Mutating an antibody Fv against an Spx/MgsR family transcriptional regulator

The target, an Spx/MgsR family transcriptional regulator (possibly just one domain): MIKVYGITTCGSVKKALSFFKAKVIPYSFVDLKTTQISEETLEEWLSKQPLLRLFNTKGTKFKTLNLSKELSDEAKKEWLLKEQLLFKRPIVECEDGALLVGFDEELYLRTFSS

The starting Fv, numbered sequentially along its heavy (H:) and light (L:) chains: VH: QVQLQQSDAELVKPGASVKISCKASGYTFPNLSIHWVKQKPEQGLEWIGYIYPYWGETKYNEKFKGKATLTADKSSSTAYMQLNSLTSEDSAVYFCKMSKLHYWGQGTTLTVSS VL: DIVMTQSQKFMSTSLGNRVSVTCKASQNVMNFLAWFQQKPGQSPKTLIYSATKRHSGVPDRFTGSGSGTDFTLTINNVQSEDLAEYFCQQSFLSPHTFGGGTKLEIK

Backbone model:
């Protein structure tokens, strides 16, 4: 089962969900506002994507928390577990174990076309 | 067993460049970074920056931008630091260090002498 | 840059004593602090990470305490092999800065 992590008000998340619905691809949605990601899950994601791609420095939460771009990677990991809206969205766990970050229609077409 | 093995001591002339290596024994994990540290007897320890050998991503101390260039070869689990436009101020012992497992390399002594 | 200050450059002690090495950060670094031991002619060895966590193989007579801006490395029952230089380092913000070091000597 494909899992899509994000928030429903995010434009990129809406595009990803619309893609799966239009292609009739089954998925489950995980709402980052209400579901806490474990440290084990974060470490599994980091085995598949660099932290730079997972941590959103351009979003509203980063700005409202007044965080520094000079935060160490260890500090960024702790912030992600504390404030999950700091994740770039959506995060997509594919059935083959791949992890996609953000919405990219060309990449989604290559990944989910049979 | 993971170990960090650094290249041999270097004696170079001012204005030259040098490339110091740091080889990890075993596999390089995707979320593992290699940090570089300079030590001079009277100036103590200075953090230069890091590289993730698997993804090639780097972060630099602003003081060392233009002086140091960090690269890696993930197939050989080797990180490299190139130092350019050498002066006597660059004479020091240089260490590599793993971010996660907290092991240090044995150090590489650089002597810049005319 | 965050300045890390080890106010004691030298400390003298006798075998079996307790000593405390202090480190002060110029701003809050939370628990992102490490302690290293360096003996002459050797690379540093990690003693403590995350302010209080002992690295693998480090004797339990070494303890780290503190958070935020004030940190202490305590060495109980000082042994002859503990005679070294001790450094703190913050890894909260880039650049990751070191203290100036504290040399532990016998009186």
């Amino acid at each position: 089962m494909i899992k899509v992590y994000g928030i429903t008000t995010c434009g990129s998340v809406k595009k990803a969900l619309s893609f799966f619905k239009a292609k009739v691809i089954p998925y489950s949605f995980v709402d980052l506002k209400t579901t806490q990601i474990s440290e084990e899950t974060l470490e599994e994601w980091l085995s598949k994507q660099p932290l730079l791609r997972l941590f959103n420095t351009k979003g509203t939460k980063f700005k409202t928390l007044n965080l520094s771009k000079e935060l160490s990677d260890e500090a960024k990991k702790e912030w992600l577990l504390k404030e999950q809206l700091l994740f770039k969205r959506p995060i997509v766990e594919c059935e083959d174990g791949a992890l996609l970050v953000g919405f990219d229609e060309e990449l989604y077409l290559r990944t989910f076309s049979s | 067993q993971v170990q960090l093995q650094q290249s041999d001591a270097e004696l170079v002339k001012p204005g030259a460049s040098v490339k110091i290596s740091c080889k990890a024994s075993g596999y390089t994990f995707p979320n593992l970074s290699i940090h570089w540290v300079k030590q001079k007897p009277e100036q103590g320890l200075e953090w230069i920056g890091y590289i993730y050998p698997y993804w090639g991503e780097t972060k630099y101390n602003e003081k060392f931008k233009g002086k140091a260039t960090l690269t890696a070869d993930k197939s050989s689990s080797t990180a490299y630091m190139q130092l350019n436009s050498l002066t006597s101020e660059d004479s020091a012992v240089y260490f590599c260090k793993m971010s996660k497992l907290h092991y240090w390399g044995q150090g590489t002594t650089l002597t810049v002498s005319s | 840059d965050i300045v890390m200050t080890q106010s004691q450059k030298f400390m003298s002690t006798s075998l079996g004593n307790r000593v405390s090495v202090t480190c002060k950060a110029s701003q809050n670094v939370m628990n992102f602090l490490a302690w290293f031991q360096q003996k002459p002619g050797q690379s540093p060895k990690t003693l403590i990470y995350s302010a209080t966590k002992r690295h693998s193989g480090v004797p339990d007579r070494f303890t780290g305490s503190g958070s935020g801006t004030d940190f202490t490395l305590t060495i109980n029952n000082v042994q002859s092999e503990d005679l070294a230089e001790y450094f703190c380092q913050q890894s909260f913000l880039s650049p990751h800065t070191f203290g100036g070091g504290t040399k532990l000597e016998i009186k």

All structures and binding effects here are computed predictions, not measurements.

Round 1. The first mutation is L:N31D in CDR-L1, where the asparagine just grazes target E78 (target residues carry no prefix). Upon L:N31D, the complex is predicted to form far less readily. The variant has no reliable pose, so its contacts can't be read. Repulsion between the new aspartate and E78 is a plausible cause. The starting Fv remains the working design.

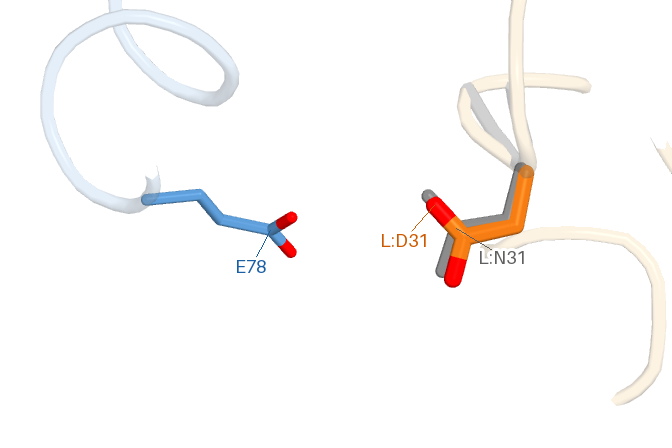
L:N31D near E78, overlaid on the earlier pose, with the old side chain gray, the new one orange and target residues blue. Each close-up shows one of several predicted models, with close polar atoms joined by dashes; the text goes by what most predictions agree on, which may be fewer bonds.

Round 2. L:F32E comes with L:L93F. The CDR-L1 phenylalanine rests against helical E74, A75 and E78, and the CDR-L3 leucine against loop residues E70 and L71. Bottom line on the pair: much poorer predicted binding. No convincing placement emerges. A glutamate between two target glutamates looks unfavorable, but the bulkier ring at L:93 could also contribute. Neither is kept.

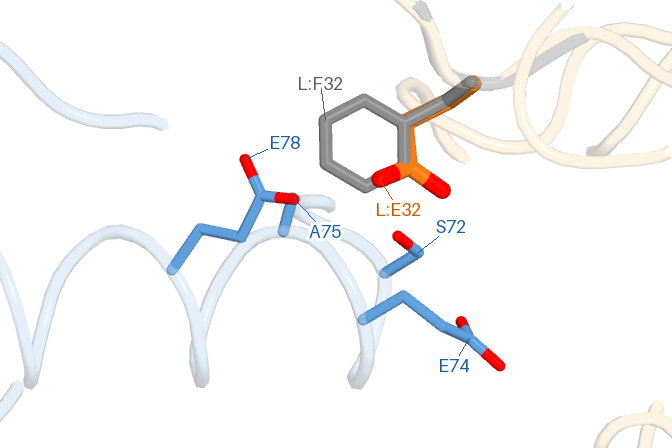
L:F32E overlaid on the earlier pose, with S72, E74, A75 and E78.

Round 3. H:W55F changes the CDR-H2 tryptophan lying across K48, Q49 and P50, where a target helix runs into a loop. H:W55F vs. the working design, in predicted binding: a large advantage to the working design. The variant's pose is uncertain. Phenylalanine is still aromatic, so the loss suggests that this stretch needs the broader surface of tryptophan.

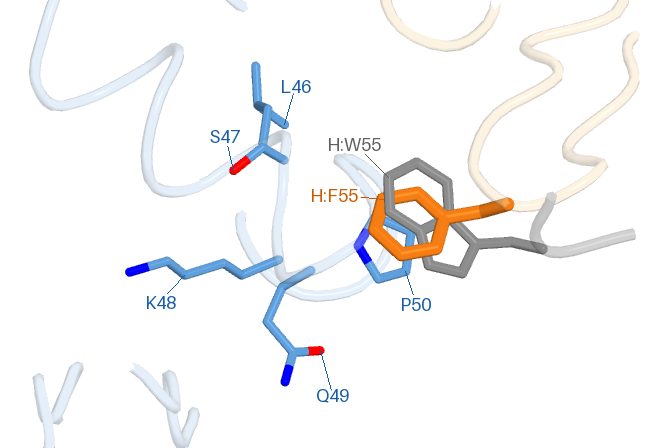
H:W55F beside the target stretch from L46 to P50.

Round 4. H:K100S replaces the CDR-H3 lysine that forms a salt bridge with E43, while L:F32S replaces the ring against E74, A75 and E78. Introducing both sharply decreases predicted affinity, and the Fv no longer settles into a trustworthy pose. Serine can supply neither the charge nor the packing surface, though I can't say which loss matters more. Both are dropped.

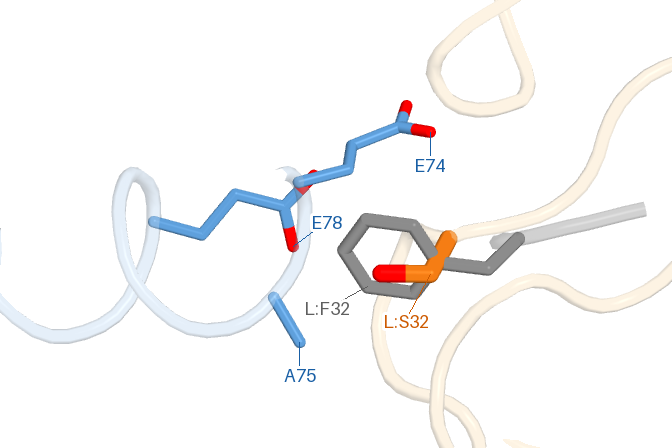
L:F32S with E74, A75 and E78.

Round 5. L:F32S appears again, now with H:Y52I. Besides the same light-chain ring, this removes a CDR-H2 tyrosine that both hydrogen-bonds to D73 and packs against it. The pair makes modelled binding much weaker, with no dependable pose. Isoleucine has no hydroxyl to offer D73, but since L:F32S is also present, this doesn't isolate the tyrosine's value. The working design stands.

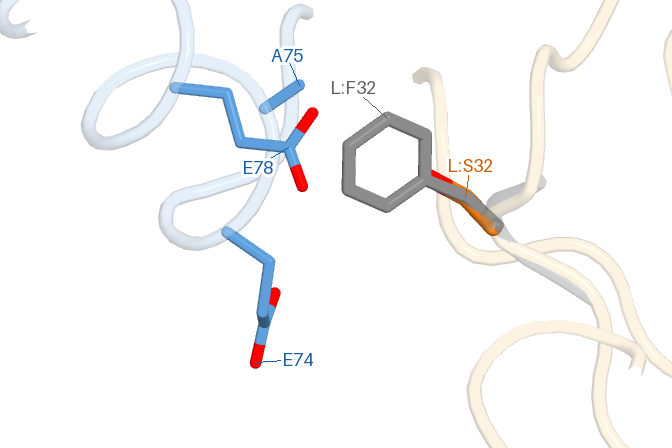
L:F32S overlaid on the earlier pose, next to E74, A75 and E78.

Round 6. H:S99L alters a CDR-H3 serine that only brushes E74. In terms of predicted binding, it is a big step backward from the working design. The variant can't be placed with confidence, and such a faint original contact explains little. My guess is that leucine crowds the short loop or sits badly beside the carboxylate.

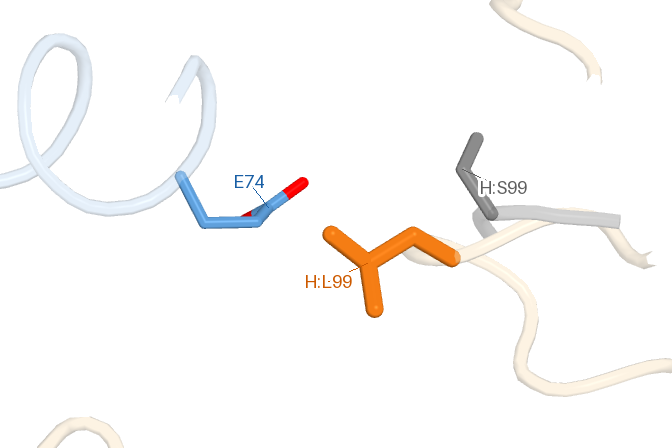
H:S99L next to E74.

Round 7. H:E57T swaps out a CDR-H2 glutamate that leans on target L52. Upon this mutation, the complex is expected to form much less readily. There is no credible pose to inspect. Threonine may be too short and polar to cover the leucine, and losing the negative charge evidently isn't enough to help. The starting sequence stays.

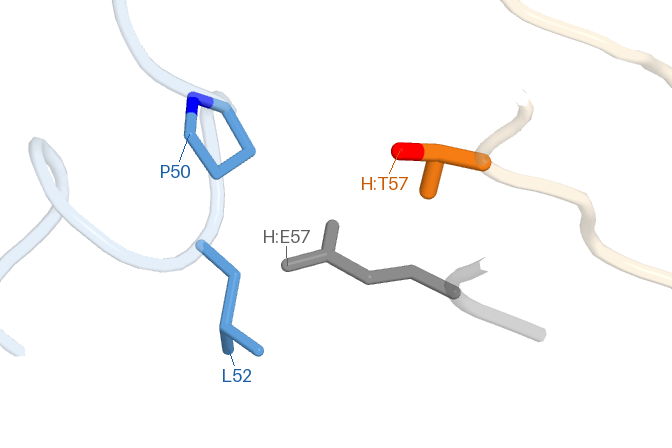
H:E57T with target P50 and L52.

Round 8. L:F32L puts leucine in place of the ring that contacts E74, A75 and E78. Bottom line on L:F32L: improved predicted binding. The leucine holds on to E74 and A75 but no longer reaches E78. A compact hydrophobic side chain probably fits better over the small alanine, and the E78 contact appears dispensable. This becomes the working design.

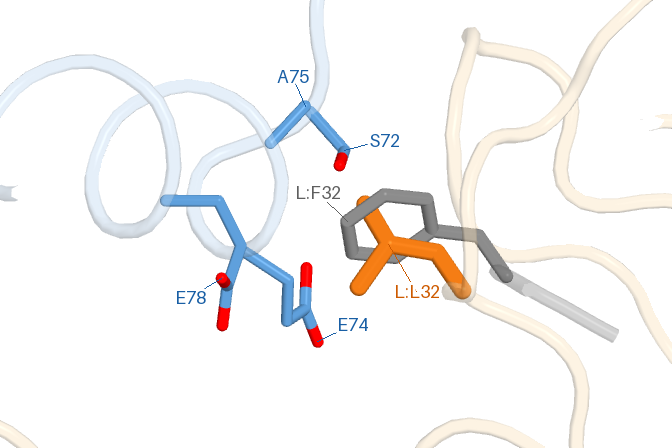
L:F32L among S72, E74, A75 and E78.

Round 9. L:L32M changes that leucine on E74 and A75, and L:H96I changes a CDR-L3 histidine at the fringe of S72. The pair vs. the working design: a large predicted binding advantage to the working design. Methionine keeps the leucine's contacts and regains E78, while isoleucine makes no consistent target contact. The contacts don't explain so large a drop; methionine's flexibility or a structural role for the histidine could be responsible.

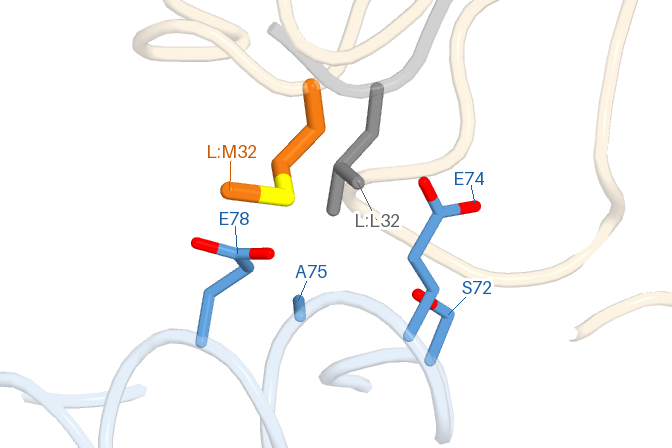
L:L32M with S72, E74, A75 and E78.

Round 10. L:S94N sits in CDR-L3, where the serine makes a backbone-to-backbone hydrogen bond with E70. Introducing L:S94N increases predicted affinity. The backbone bond survives, and the asparagine also nestles against S72. A somewhat longer polar side chain seems to fill space along this target loop without disturbing the main-chain pairing. It joins L:F32L in the working design.

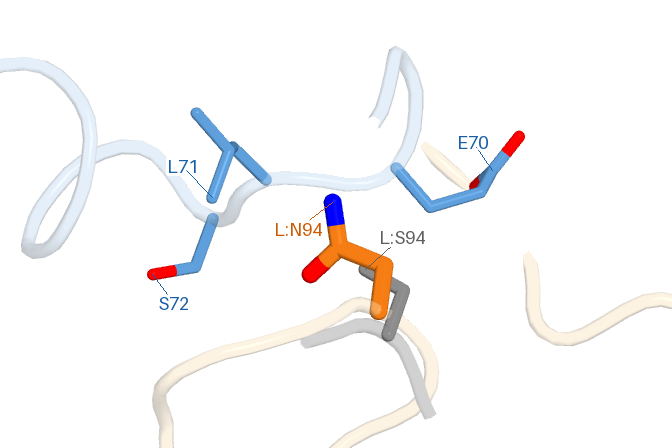
L:S94N alongside E70, L71 and S72.

Round 11. H:W55Y is paired with H:E57M. The tryptophan covers K48, Q49 and P50, and in the current model the glutamate lies near the like-charged D73. Together they make computed binding weaker. Tyrosine retains only P50, which methionine also touches. Lost coverage of K48 and Q49 would agree with round 3, although methionine's own effect can't be separated out. Neither is carried forward.

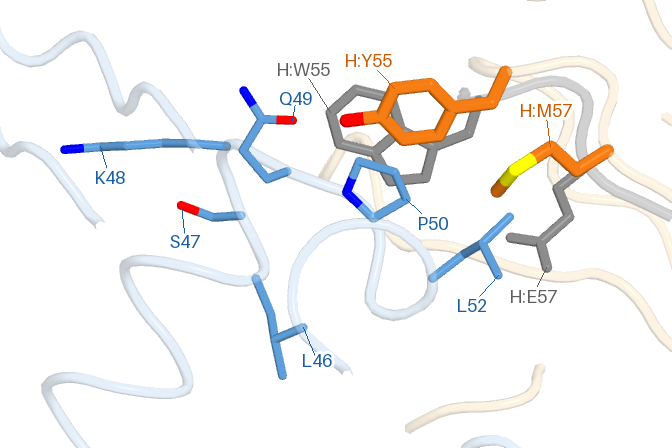
H:W55Y and H:E57M with L46 through P50 and target L52.

Round 12. H:N31Y replaces a CDR-H1 asparagine that hydrogen-bonds to E43 and sits against L46. In terms of predicted binding, it is a step backward from the working design. The tyrosine gives up both partners for S47, and neighboring H:P30 loses its own contact with S47. The ring is probably too large for this spot and shifts the loop.

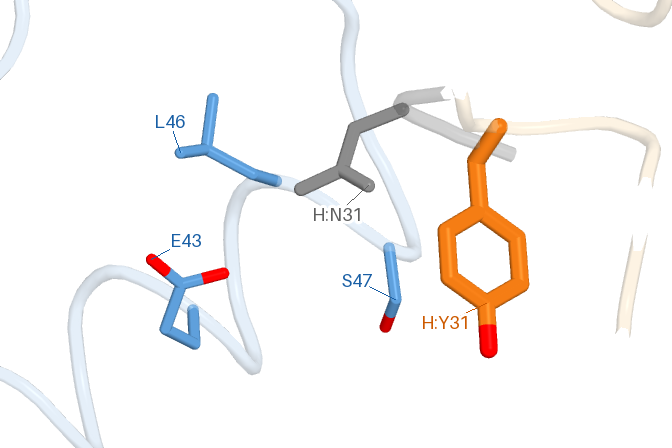
H:N31Y near E43, L46 and S47.

Round 13. H:Y52H and L:L93V change the tyrosine bonded to and packed against D73, and the leucine now resting on L71. Upon these mutations, the modelled complex forms far less readily. Histidine has no stable target contact, while valine touches E70 and L71. Elsewhere, L:M30 picks up W79, but H:P30 loses S47 and H:N31 loses its E43 bond. I suspect that losing the hold on D73 lets the Fv shift, though valine may share the blame. Both are discarded.

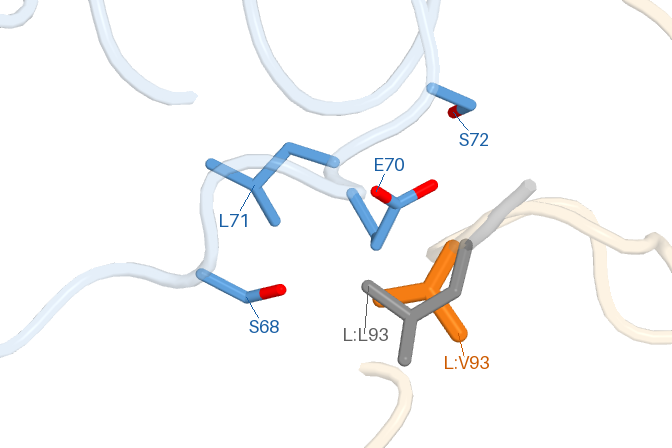
L:L93V with S68, E70, L71 and S72.

Round 14. H:N31D comes with H:E57I. The asparagine bonds to E43 and contacts L46, and the glutamate is close to D73. Bottom line on the pair: better predicted binding. Aspartate keeps L46 and forms a salt bridge with K77, despite trading the E43 bond for a like-charge encounter. Isoleucine leaves no charge near D73 and packs against P50 and L52, plausibly offering hydrophobic surface that threonine lacked in round 7. Neither mutation is tested alone, so they share the credit, and both enter the working design.

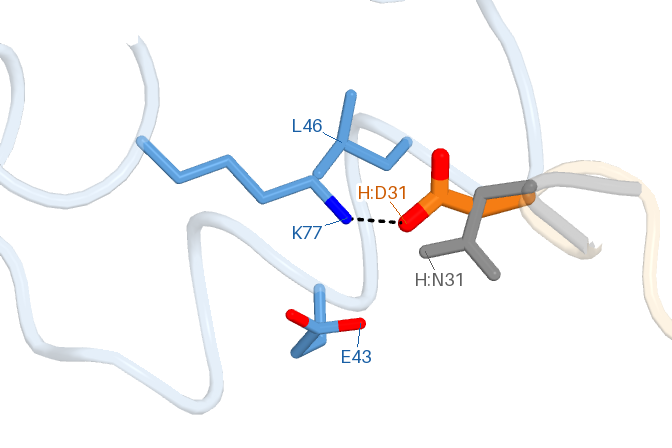
H:N31D with E43, L46 and K77.

Round 15. H:F29S removes a CDR-H1 ring that currently touches S47, and H:Y50K replaces a CDR-H2 tyrosine hydrogen-bonded to D73. The pair vs. the working design, in predicted binding: roughly a tie. Serine makes no lasting target contact, while lysine forms a salt bridge with D73. Meanwhile, E43 loses both its salt bridge with H:K100 and its unfavorable proximity to H:D31. Gains and losses may cancel, and the working design is unchanged.

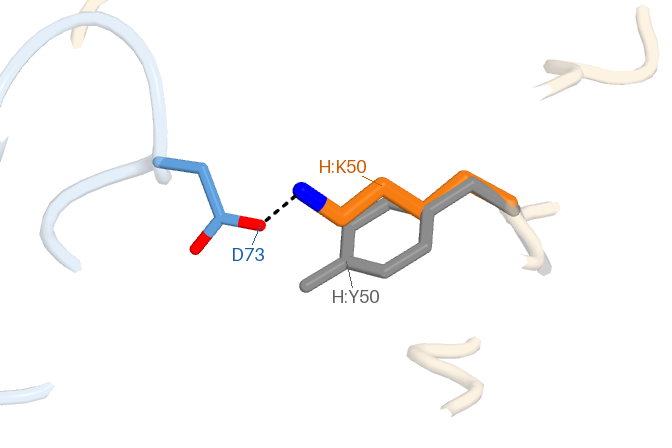
H:Y50K beside D73.

Round 16. L:S91K changes a CDR-L3 serine that hydrogen-bonds to S72 through the backbone. Introducing it leaves predicted affinity about the same. The bond persists, and lysine lies against E74 without forming a salt bridge. The added contact perhaps only offsets the cost of confining a long, charged side chain. Serine stays.

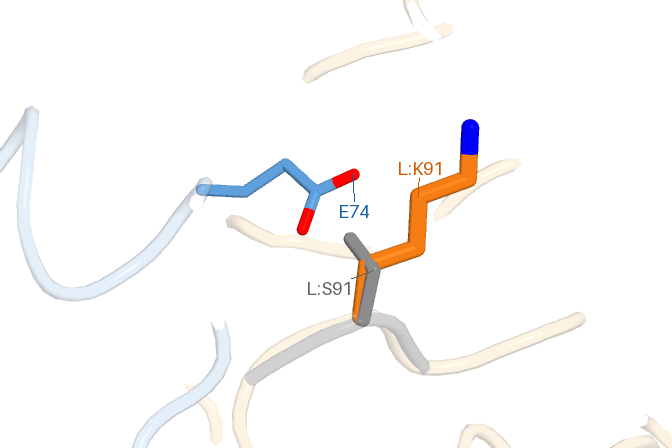
L:S91K next to E74.

The best design overall is the one from round 14, carrying L:F32L, L:S94N, H:N31D and H:E57I. It has a confidently modelled interface and is predicted to bind far better than the starting Fv.

Its sequence: VH: QVQLQQSDAELVKPGASVKISCKASGYTFPDLSIHWVKQKPEQGLEWIGYIYPYWGITKYNEKFKGKATLTADKSSSTAYMQLNSLTSEDSAVYFCKMSKLHYWGQGTTLTVSS VL: DIVMTQSQKFMSTSLGNRVSVTCKASQNVMNLLAWFQQKPGQSPKTLIYSATKRHSGVPDRFTGSGSGTDFTLTINNVQSEDLAEYFCQQSFLNPHTFGGGTKLEIK

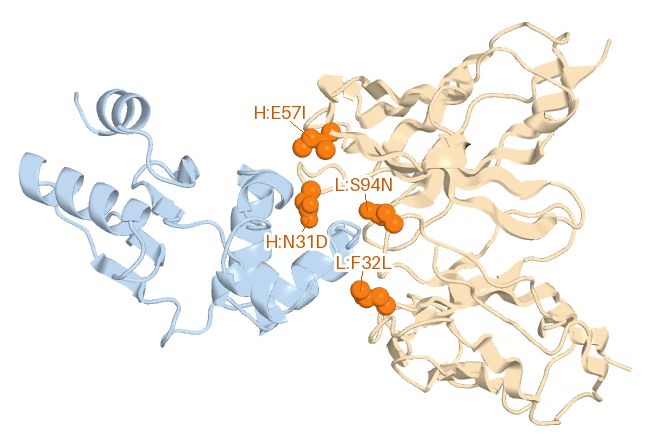
The final complex, with the target pale blue, the binder pale orange and side chains that differ from the start as orange spheres.

So what does this target want? Along K48 to L52, the predictions favor broad nonpolar coverage: tryptophan at H:55 and, at least alongside H:D31, isoleucine at H:57. On the neighboring helix, H:F29 and H:P30 meet S47, while H:31 appears to suit a small polar or acidic residue that fits against L46, with aspartate also reaching K77.

The modelled interface meets the target's acids with donors and positive charges: H:Y50 and H:Y52 at D73, H:K59 at E70 and H:K100 at E43. Both variants lacking H:Y52 fare much worse, though each carries a second mutation. The E70 to S72 loop is held by backbone hydrogen bonds involving L:S91, L:F92 and L:N94, with L:F92 and L:L93 covering L71. Here the predictions favor asparagine at L:94, and beside E74 and A75 they favor leucine at L:32.

They disfavor an acid at L:31, smaller rings at H:55, threonine at H:57, and added bulk at H:31 or H:99. Glutamate and serine at L:32 also look risky, on evidence from paired mutations only. Finally, an acidic surface doesn't automatically reward more positive charge: neither variant with an added lysine improves predicted binding.